The target was a thiamine-binding protein domain-containing protein from Actinomycetota.

Target sequence: MIRVEFTIEPFIEGRPGPHVLAAIAAVESHGLTVEFGPFASEFRADDPTVFSAVSSLISEAYGNGATHVNIHLEKVAS

Starting antibody Fv, numbered sequentially along each chain: VH: QVQLVQSGAEVKKPGASVKVSCKASGYTSTTYILNWMRQAPGQGLEWMGWIFSGFGKTTYADKFQGRVTFTLDTSISTAYMELSRLRSDDTAVYYCAREALIDATLLIGYWGQGTLVTVSS VL: DVVMTQSPLSLPVTLGQPASISCRSSQSLLASDGNTQLHWYLQKPGQSPQLLIYLVSNRASGVPDRFSGSGSGTDFTLKISRVEAEDVGVYYCMQELDGRYTFGQGTKLEIK

Folding the sequences together gives this model.
Amino acid sequence: MIRVEFTIEPFIEGRPGPHVLAAIAAVESHGLTVEFGPFASEFRADDPTVFSAVSSLISEAYGNGATHVNIHLEKVAS
Amino acid sequence: QVQLVQSGAEVKKPGASVKVSCKASGYTSTTYILNWMRQAPGQGLEWMGWIFSGFGKTTYADKFQGRVTFTLDTSISTAYMELSRLRSDDTAVYYCAREALIDATLLIGYWGQGTLVTVSS
Amino acid sequence: DVVMTQSPLSLPVTLGQPASISCRSSQSLLASDGNTQLHWYLQKPGQSPQLLIYLVSNRASGVPDRFSGSGSGTDFTLKISRVEAEDVGVYYCMQELDGRYTFGQGTKLEIK
Repeated sequence: MIRVEFTIEPFIEGRPGPHVLAAIAAVESHGLTVEFGPFASEFRADDPTVFSAVSSLISEAYGNGATHVNIHLEKVAS
Repeated sequence: QVQLVQSGAEVKKPGASVKVSCKASGYTSTTYILNWMRQAPGQGLEWMGWIFSGFGKTTYADKFQGRVTFTLDTSISTAYMELSRLRSDDTAVYYCAREALIDATLLIGYWGQGTLVTVSS
Repeated sequence: DVVMTQSPLSLPVTLGQPASISCRSSQSLLASDGNTQLHWYLQKPGQSPQLLIYLVSNRASGVPDRFSGSGSGTDFTLKISRVEAEDVGVYYCMQELDGRYTFGQGTKLEIK
């Protein structure tokens, strides 16, 4: 099982931007739930699902105005 | 294609509260921005605010701050707008509208059918 | 708050003739991402509003090319090159700077 943390720039004060909403929708389209934290958003899944979701996340973020995508992957106990 | 279906017309007395529902179907994403607008009879559109489903973060127009509350029940894909301490000038058609991603831009693109709220003594 | 001022508020037009609607904002609508946050909505009689033009000049899906938008800074214009009966309704400009929205007063277009 892999835990994914991510942030997507630019940070838009007051509300999420199109790049953030597009990226989250991409993760959700893989049947995953995104948890929101004060510094980063996260999700967890098995390895193949994570690789697919991360690929979709990056593609949708940059396709919708992201300038930076920061991703941290950490193997966790299943 | 998102369809938004709002609750039926309501008649309220001054000082009461009203809670309008907005149920989504067709598009099932749980991460969205929902706006609320109103339109008094014969008048223009007025923005009331929005809610982001991710944190339940809300922004209210200054005119409604302290009287309006937006809430979500994601288990039934339904949003609510509650307006308290109603006055006769709150008589209006109330609209919910989801933002859509169009050409890498978020835009108010899917509107509910409207809910008439009449406030009279 | 940004104030949006439309003119005229009432616009009777002969069928087949051009129409023009002006919208002015109390401040520049240029956002930090370089987009100008000015949109147009049409509310046909008995219907909910619908998106017509976004980011000044882009037609929404299904909008005929007789509709065009232009402008910059604080001054914006919606034009209809040849008014048809289905164009009747109230036209609103709307700004969305800083996640806060303001509609103009509306322009009621009628066939005279």

All structures and binding outcomes described here were computed rather than measured.

Trial 1 made heavy-chain p.Leu101Thr, replacing a CDR-H3 leucine that lay against target Pro18 and Ala22. Relative to the starting design, the change weakened the predicted association. Threonine kept Pro18 and reached target Asn64 but lost Ala22, suggesting that a shorter, more polar side chain covered this nonpolar helical surface less well.

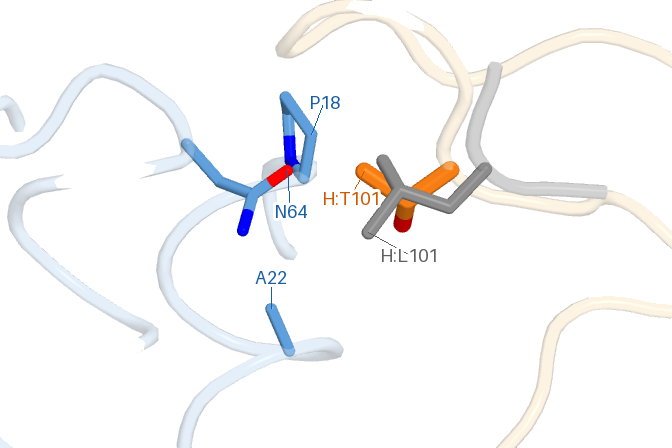
Heavy-chain p.Leu101Thr (old side chain gray, new orange) with target Pro18, Ala22 and Asn64 (blue). The close-ups each come from a single predicted structure, whose polar contacts are dashed; only those that persist from model to model count as bonds in the text.

Trial 2 changed the same leucine with heavy-chain p.Leu101Phe. This was predicted to leave the antibody a poorer binder. Phenylalanine retained target Pro18 and Ala22 and added Leu21, so lost contact was not the explanation; a rigid ring may have fitted less comfortably than an aliphatic chain.

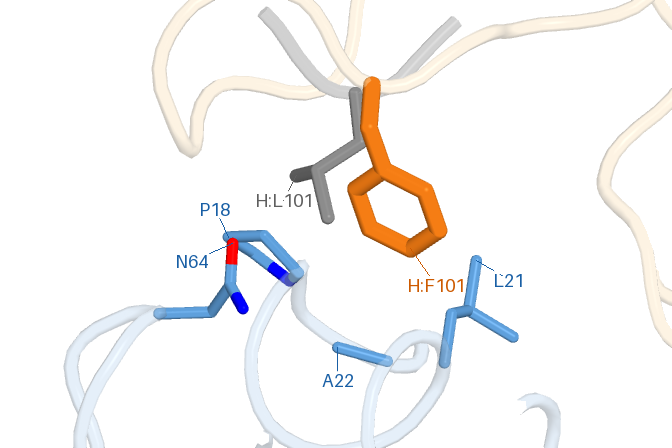
Heavy-chain p.Leu101Phe with target Pro18, Leu21, Ala22 and Asn64.

Trial 3 combined heavy-chain p.Leu101Thr with p.Thr105Ile, at a CDR-H3 threonine that only grazed target Pro18. In short, worse binding was expected. Thr101 made scant contact with target Pro18 and Asn64, and Ile105 remained peripheral, apparently offering nothing to replace the leucine's packing.

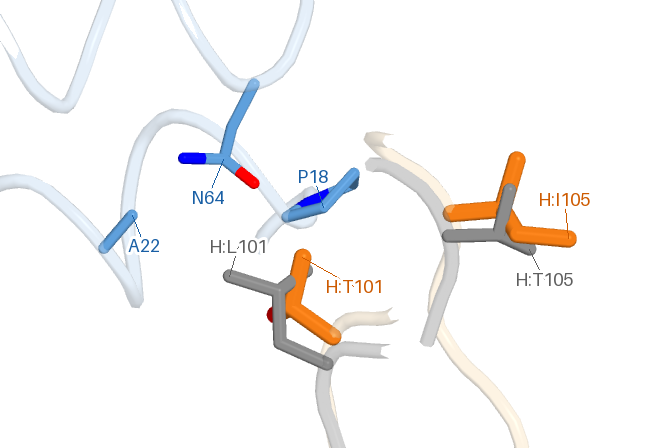
Heavy-chain p.Leu101Thr and p.Thr105Ile with target Pro18, Ala22 and Asn64.

Trial 4 paired heavy-chain p.Leu101Trp with p.Ala104Leu, at a CDR-H3 alanine resting on target Asn64. The pair greatly weakened the predicted association. The complex could not be modelled reliably, so crowding by two larger side chains was only a possibility.

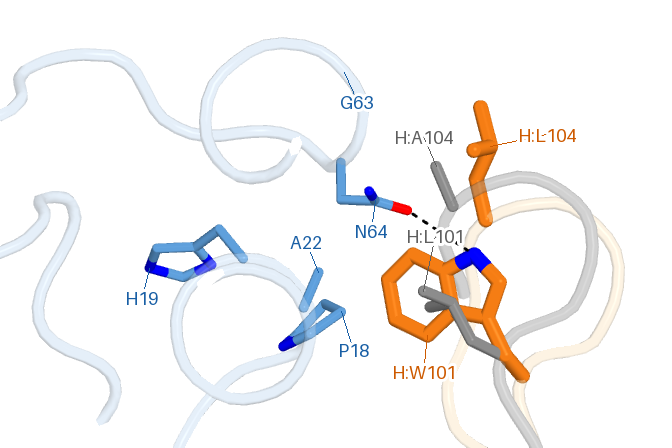
Heavy-chain p.Leu101Trp and p.Ala104Leu with target Pro18, His19, Ala22, Gly63 and Asn64.

Trial 5 made heavy-chain p.Thr31Asn and p.Ala104Tyr. Thr31, in CDR-H1, had touched target Leu21 and Ile24, and Ala104 had met target Asn64. A poorer binder was predicted. Asn31 kept Ile24 and hydrogen-bonded to target Glu28 but lost Leu21, while Tyr104 covered target Gly63 and Asn64. Either lost nonpolar contact or added bulk could have been responsible.

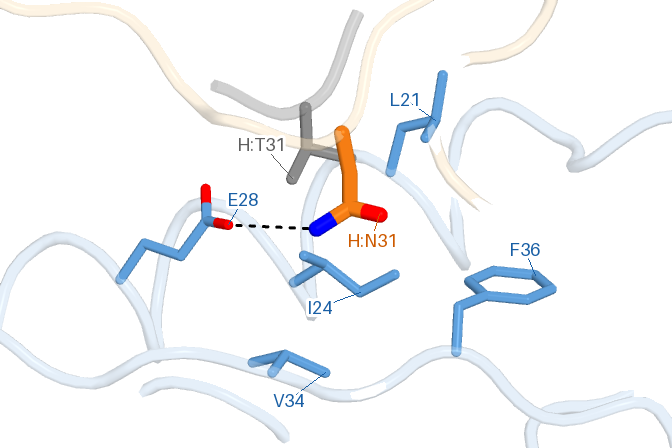
Heavy-chain p.Thr31Asn with target Leu21, Ile24, Glu28, Val34 and Phe36.

Trial 6 introduced heavy-chain p.Ile33Leu and p.Gly54Asp. Ile33, in CDR-H1, had packed against target Arg15 and Pro16, and Gly54, in CDR-H2, had brushed target Phe36. The prediction was worse binding. No dependable arrangement of the complex emerged, leaving the cause unresolved.

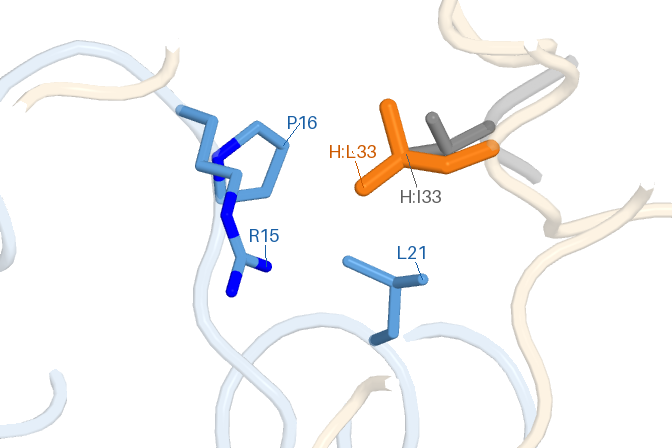
Heavy-chain p.Ile33Leu with target Arg15, Pro16 and Leu21.

Trial 7 joined heavy-chain p.Gly54Asn, beside target Phe36, to p.Glu99Ile, at a CDR-H3 glutamate salt-bridged to target Arg15. Together they weakened the modelled association. Asn54 settled against Phe36, and Ile99 hardly reached Arg15, which paired with light-chain Glu96 instead. That substitute salt bridge may not have made up for the original.

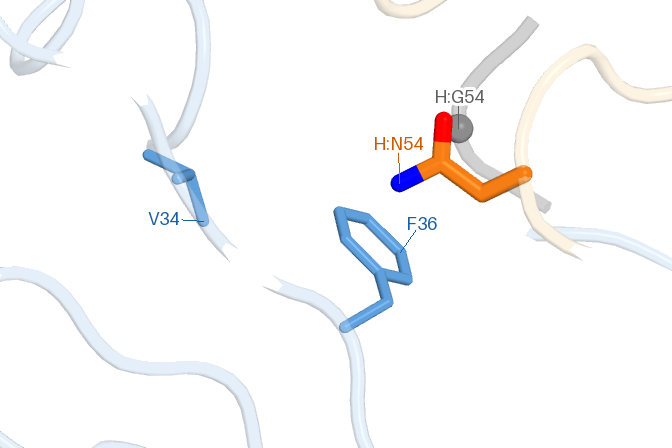
Heavy-chain p.Gly54Asn with target Val34 and Phe36.

Trial 8 made heavy-chain p.Leu106His and light-chain p.Gly99Glu. The CDR-H3 leucine had covered target Gly17, Pro18 and Leu21, and the CDR-L3 glycine had skimmed target Arg15. The antibody was predicted to be a much poorer binder. Its placement was too uncertain to assign contacts, although a polar histidine would plausibly suit that nonpolar patch badly.

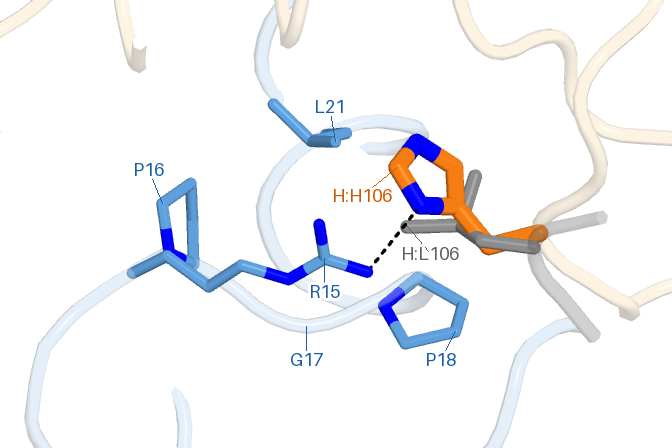
Heavy-chain p.Leu106His with target Arg15, Pro16, Gly17, Pro18 and Leu21.

Trial 9 made heavy-chain p.Thr30Lys, at a CDR-H1 threonine hydrogen-bonded to target Glu28. In short, better binding was expected, and this became the best design so far. Lys30 bonded to Glu28 through the backbone. A positive charge near the acidic residue may have helped, although no salt bridge appeared.

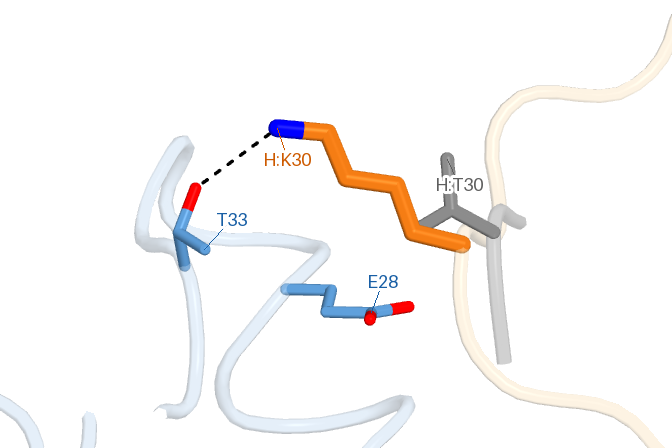
Heavy-chain p.Thr30Lys with target Glu28 and Thr33.

Trial 10 applied heavy-chain p.Lys30His and p.Leu101Lys to that design, in which Lys30 bonded to target Glu28 and Leu101 touched target Pro18, Ala22 and Asn64. The changes greatly weakened the predicted association. His30 scarcely met Glu28, while Lys101 kept Ala22 and hydrogen-bonded to Asn64 but left Pro18. The new bond probably could not offset these losses and a charge on nonpolar surface.

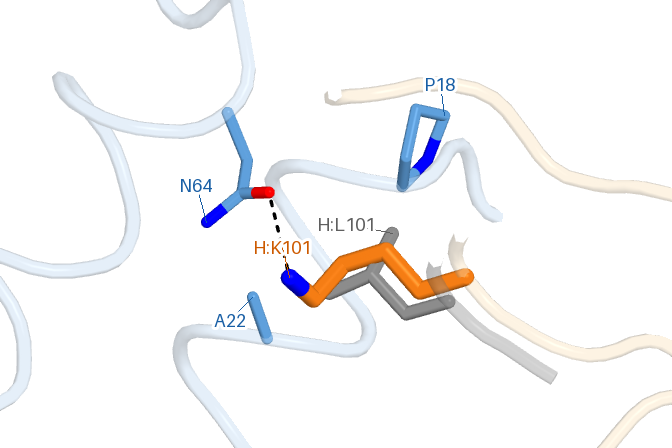
Heavy-chain p.Leu101Lys with target Pro18, Ala22 and Asn64.

Trial 11 combined heavy-chain p.Phe55Tyr, in CDR-H2 against target Phe36, with light-chain p.Tyr101Phe, at a CDR-L3 tyrosine hydrogen-bonded to target Arg15. A better binder was predicted, and both changes were carried forward. Tyr55 stayed on Phe36, whereas Phe101 lost the hydrogen bond and only grazed Arg15. These contacts did not explain the gain, and neither change was tested alone.

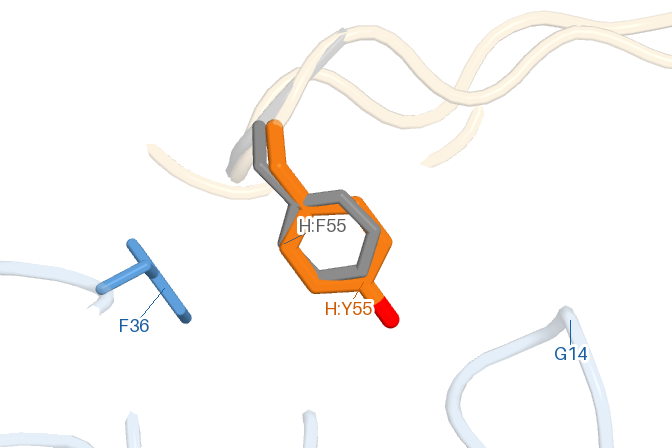
Heavy-chain p.Phe55Tyr with target Gly14 and Phe36.

Trial 12 made heavy-chain p.Tyr55Asn and p.Thr105Val, at residues that respectively lay on target Phe36 and brushed target Pro18. Essentially no change in binding was expected, and the pair was not retained. Asn55 had no consistent contact and Val105 stayed marginal, suggesting that the ring at position 55 was dispensable.

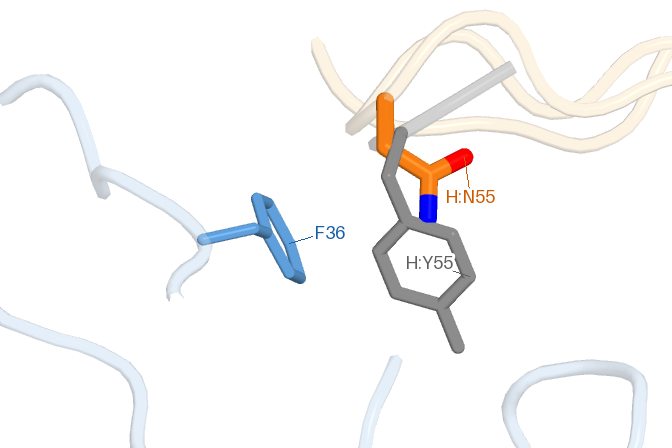
Heavy-chain p.Tyr55Asn with target Phe36.

Trial 13 paired heavy-chain p.Tyr55Asn, again beside target Phe36, with p.Leu101Ile, at the leucine on target Pro18, Ala22 and Asn64. Relative to the best design so far, they strengthened the predicted association, and both were kept. Asn55 now rested on Phe36, and Ile101 held Pro18 and Ala22 while exchanging Asn64 for target Leu21. Isoleucine may have matched the nonpolar helix face better, though its contribution was not isolated.

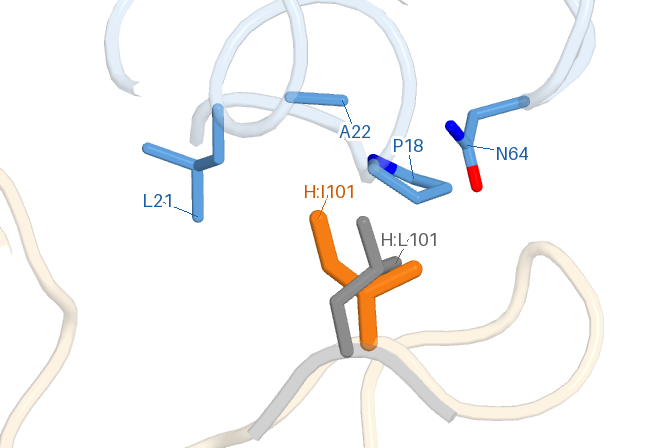
Heavy-chain p.Leu101Ile with target Pro18, Leu21, Ala22 and Asn64.

Trial 14 introduced heavy-chain p.Glu99Trp and light-chain p.Gly99Gln, replacing the glutamate paired with target Arg15 and a glycine at that arginine's edge. A poorer binder was predicted. Tryptophan found no stable contact, while glutamine touched target Gly14 and Arg15 and hydrogen-bonded to the backbone of target Glu13 and Arg15. Heavy-chain Ile33 traded target Pro16 for Arg15. Losing the salt bridge probably outweighed the additions.

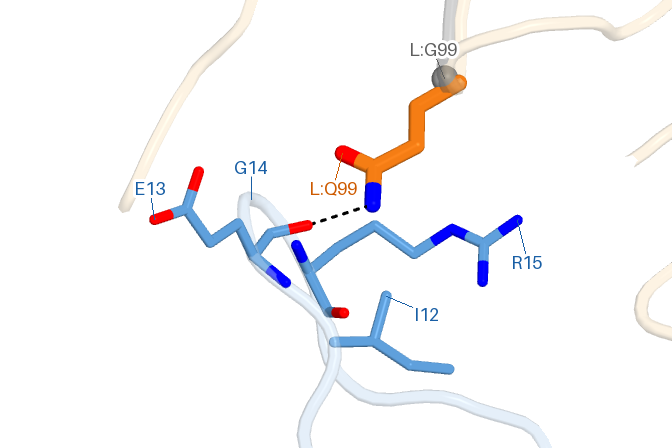
Light-chain p.Gly99Gln with target Ile12, Glu13, Gly14 and Arg15.

Trial 15 made heavy-chain p.Thr105Tyr, at the threonine bordering target Pro18. The prediction was about the same binding, and threonine stayed. Tyrosine also only skimmed Pro18, consistent with a position largely outside the interface.

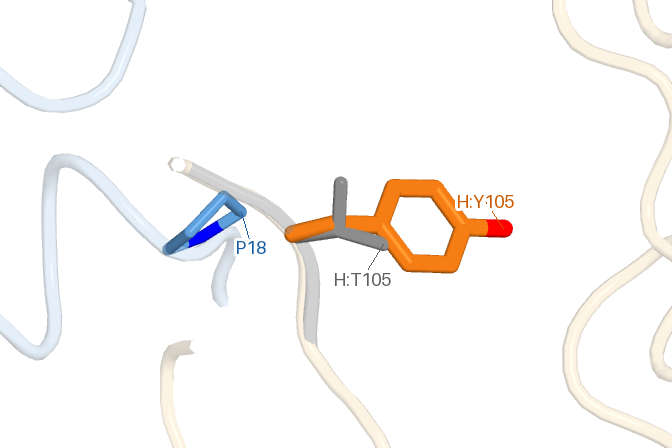
Heavy-chain p.Thr105Tyr with target Pro18.

Trial 16 combined heavy-chain p.Thr31Tyr and p.Leu106Ile. Thr31 by then touched target Ile24 and hydrogen-bonded to Glu28, while Leu106 covered target Gly17, Pro18 and Leu21. The pair greatly weakened the computed association. Tyr31 gave up Glu28 for packing and hydrogen bonds to the backbone at target Val34 and Phe36, and Ile106 exchanged Leu21 for target Arg15. Heavy-chain Glu99 lost its salt bridge and met Leu21, while heavy-chain Asn55 and Lys57 lost their packing against target Phe36 and Gly14, respectively. The interface seemed to have shifted at the expense of established contacts.

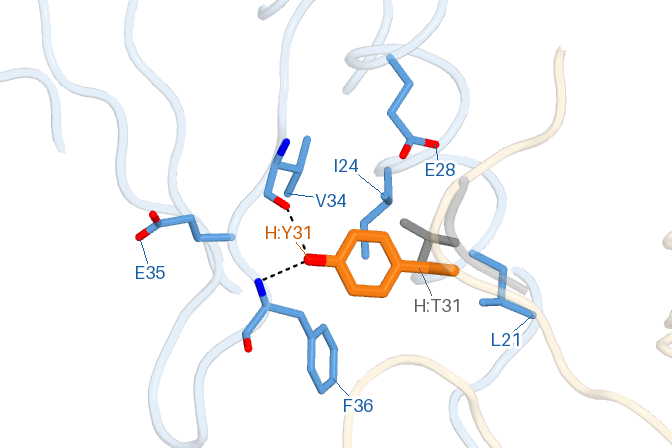
Heavy-chain p.Thr31Tyr with target Leu21, Ile24, Glu28, Val34, Glu35 and Phe36.

Trial 17 made heavy-chain p.Gly54Phe and p.Ala104Asn, at the small residues beside target Phe36 and Asn64. This was predicted to leave a much poorer binder. Phe54 spread over target Ile24, Val34, Glu35 and Phe36, and Asn104 kept Asn64. However, heavy-chain Phe52 lost Phe36 and heavy-chain Ile101 lost target Leu21, so the added bulk may have displaced existing packing.

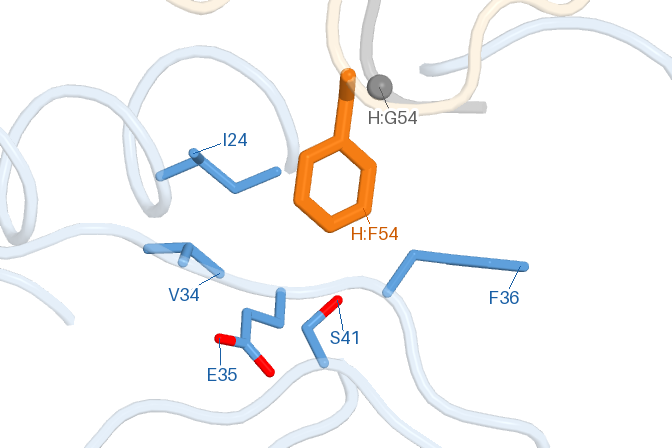
Heavy-chain p.Gly54Phe with target Ile24, Val34, Glu35, Phe36 and Ser41.

Trial 18 made heavy-chain p.Leu106Trp, at the leucine on target Gly17, Pro18 and Leu21. In short, far worse binding was expected. Tryptophan left that patch for target Arg15, and target Phe36 gained contact with heavy-chain Thr31 while losing heavy-chain Asn55. The indole was probably too large for the leucine's space.

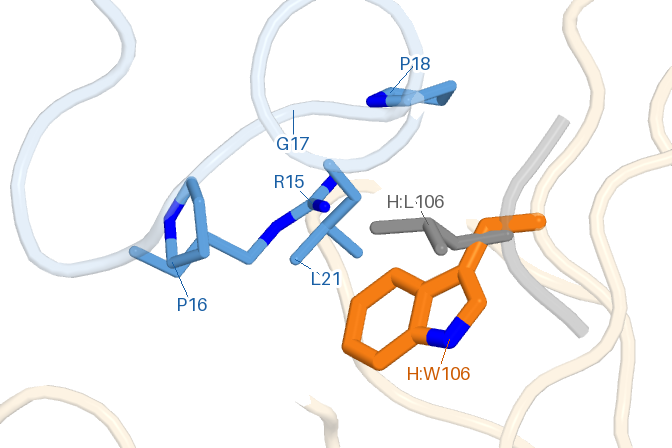
Heavy-chain p.Leu106Trp with target Arg15, Pro16, Gly17, Pro18 and Leu21.

The best design overall came from trial 13 and was predicted to bind far better than the start, with a confidently modelled interface. It carried heavy-chain p.Thr30Lys, p.Phe55Asn and p.Leu101Ile, and light-chain p.Tyr101Phe.

Final sequence: VH: QVQLVQSGAEVKKPGASVKVSCKASGYTSKTYILNWMRQAPGQGLEWMGWIFSGNGKTTYADKFQGRVTFTLDTSISTAYMELSRLRSDDTAVYYCAREAIIDATLLIGYWGQGTLVTVSS VL: DVVMTQSPLSLPVTLGQPASISCRSSQSLLASDGNTQLHWYLQKPGQSPQLLIYLVSNRASGVPDRFSGSGSGTDFTLKISRVEAEDVGVYYCMQELDGRFTFGQGTKLEIK

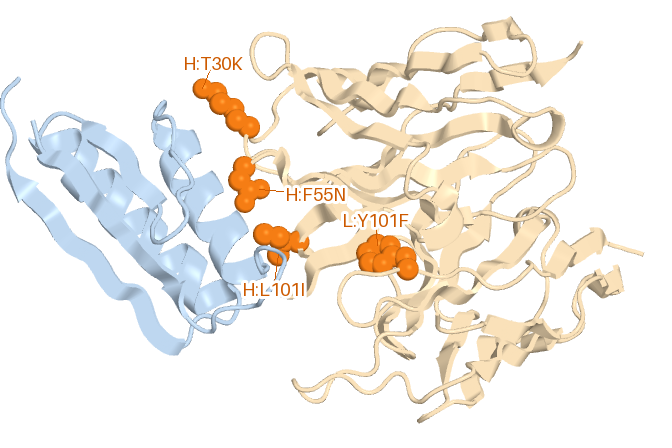
The final complex, with the target pale blue, the antibody pale orange and side chains differing from the start as orange spheres.

Overall, the predictions favored medium-sized aliphatic side chains on the target's nonpolar patch from Gly17 to Ala22, supplied by heavy-chain Ile101 and Leu106. They also favored an acidic partner for target Arg15 at heavy-chain Glu99. In the best model, heavy-chain Trp50 lay against that arginine, and heavy-chain Ile33 and Phe52 covered target Pro16 and Leu21, with Phe52 also reaching target Phe36. Heavy-chain Ser29, Lys30 and Thr31 provided hydrogen bonds to target Glu28, with Lys30 also bonding to target Thr33. Heavy-chain positions 55 and 105 appeared tolerant. The predictions disfavored aromatic or polar residues at heavy-chain 101 and 106, removal of the Glu99 charge, and enlargement of heavy-chain Thr31, Gly54 or Ala104, although much of that evidence came from paired changes. Added contacts were generally not favored when they cost the Glu99 salt bridge or the close fit on the helix.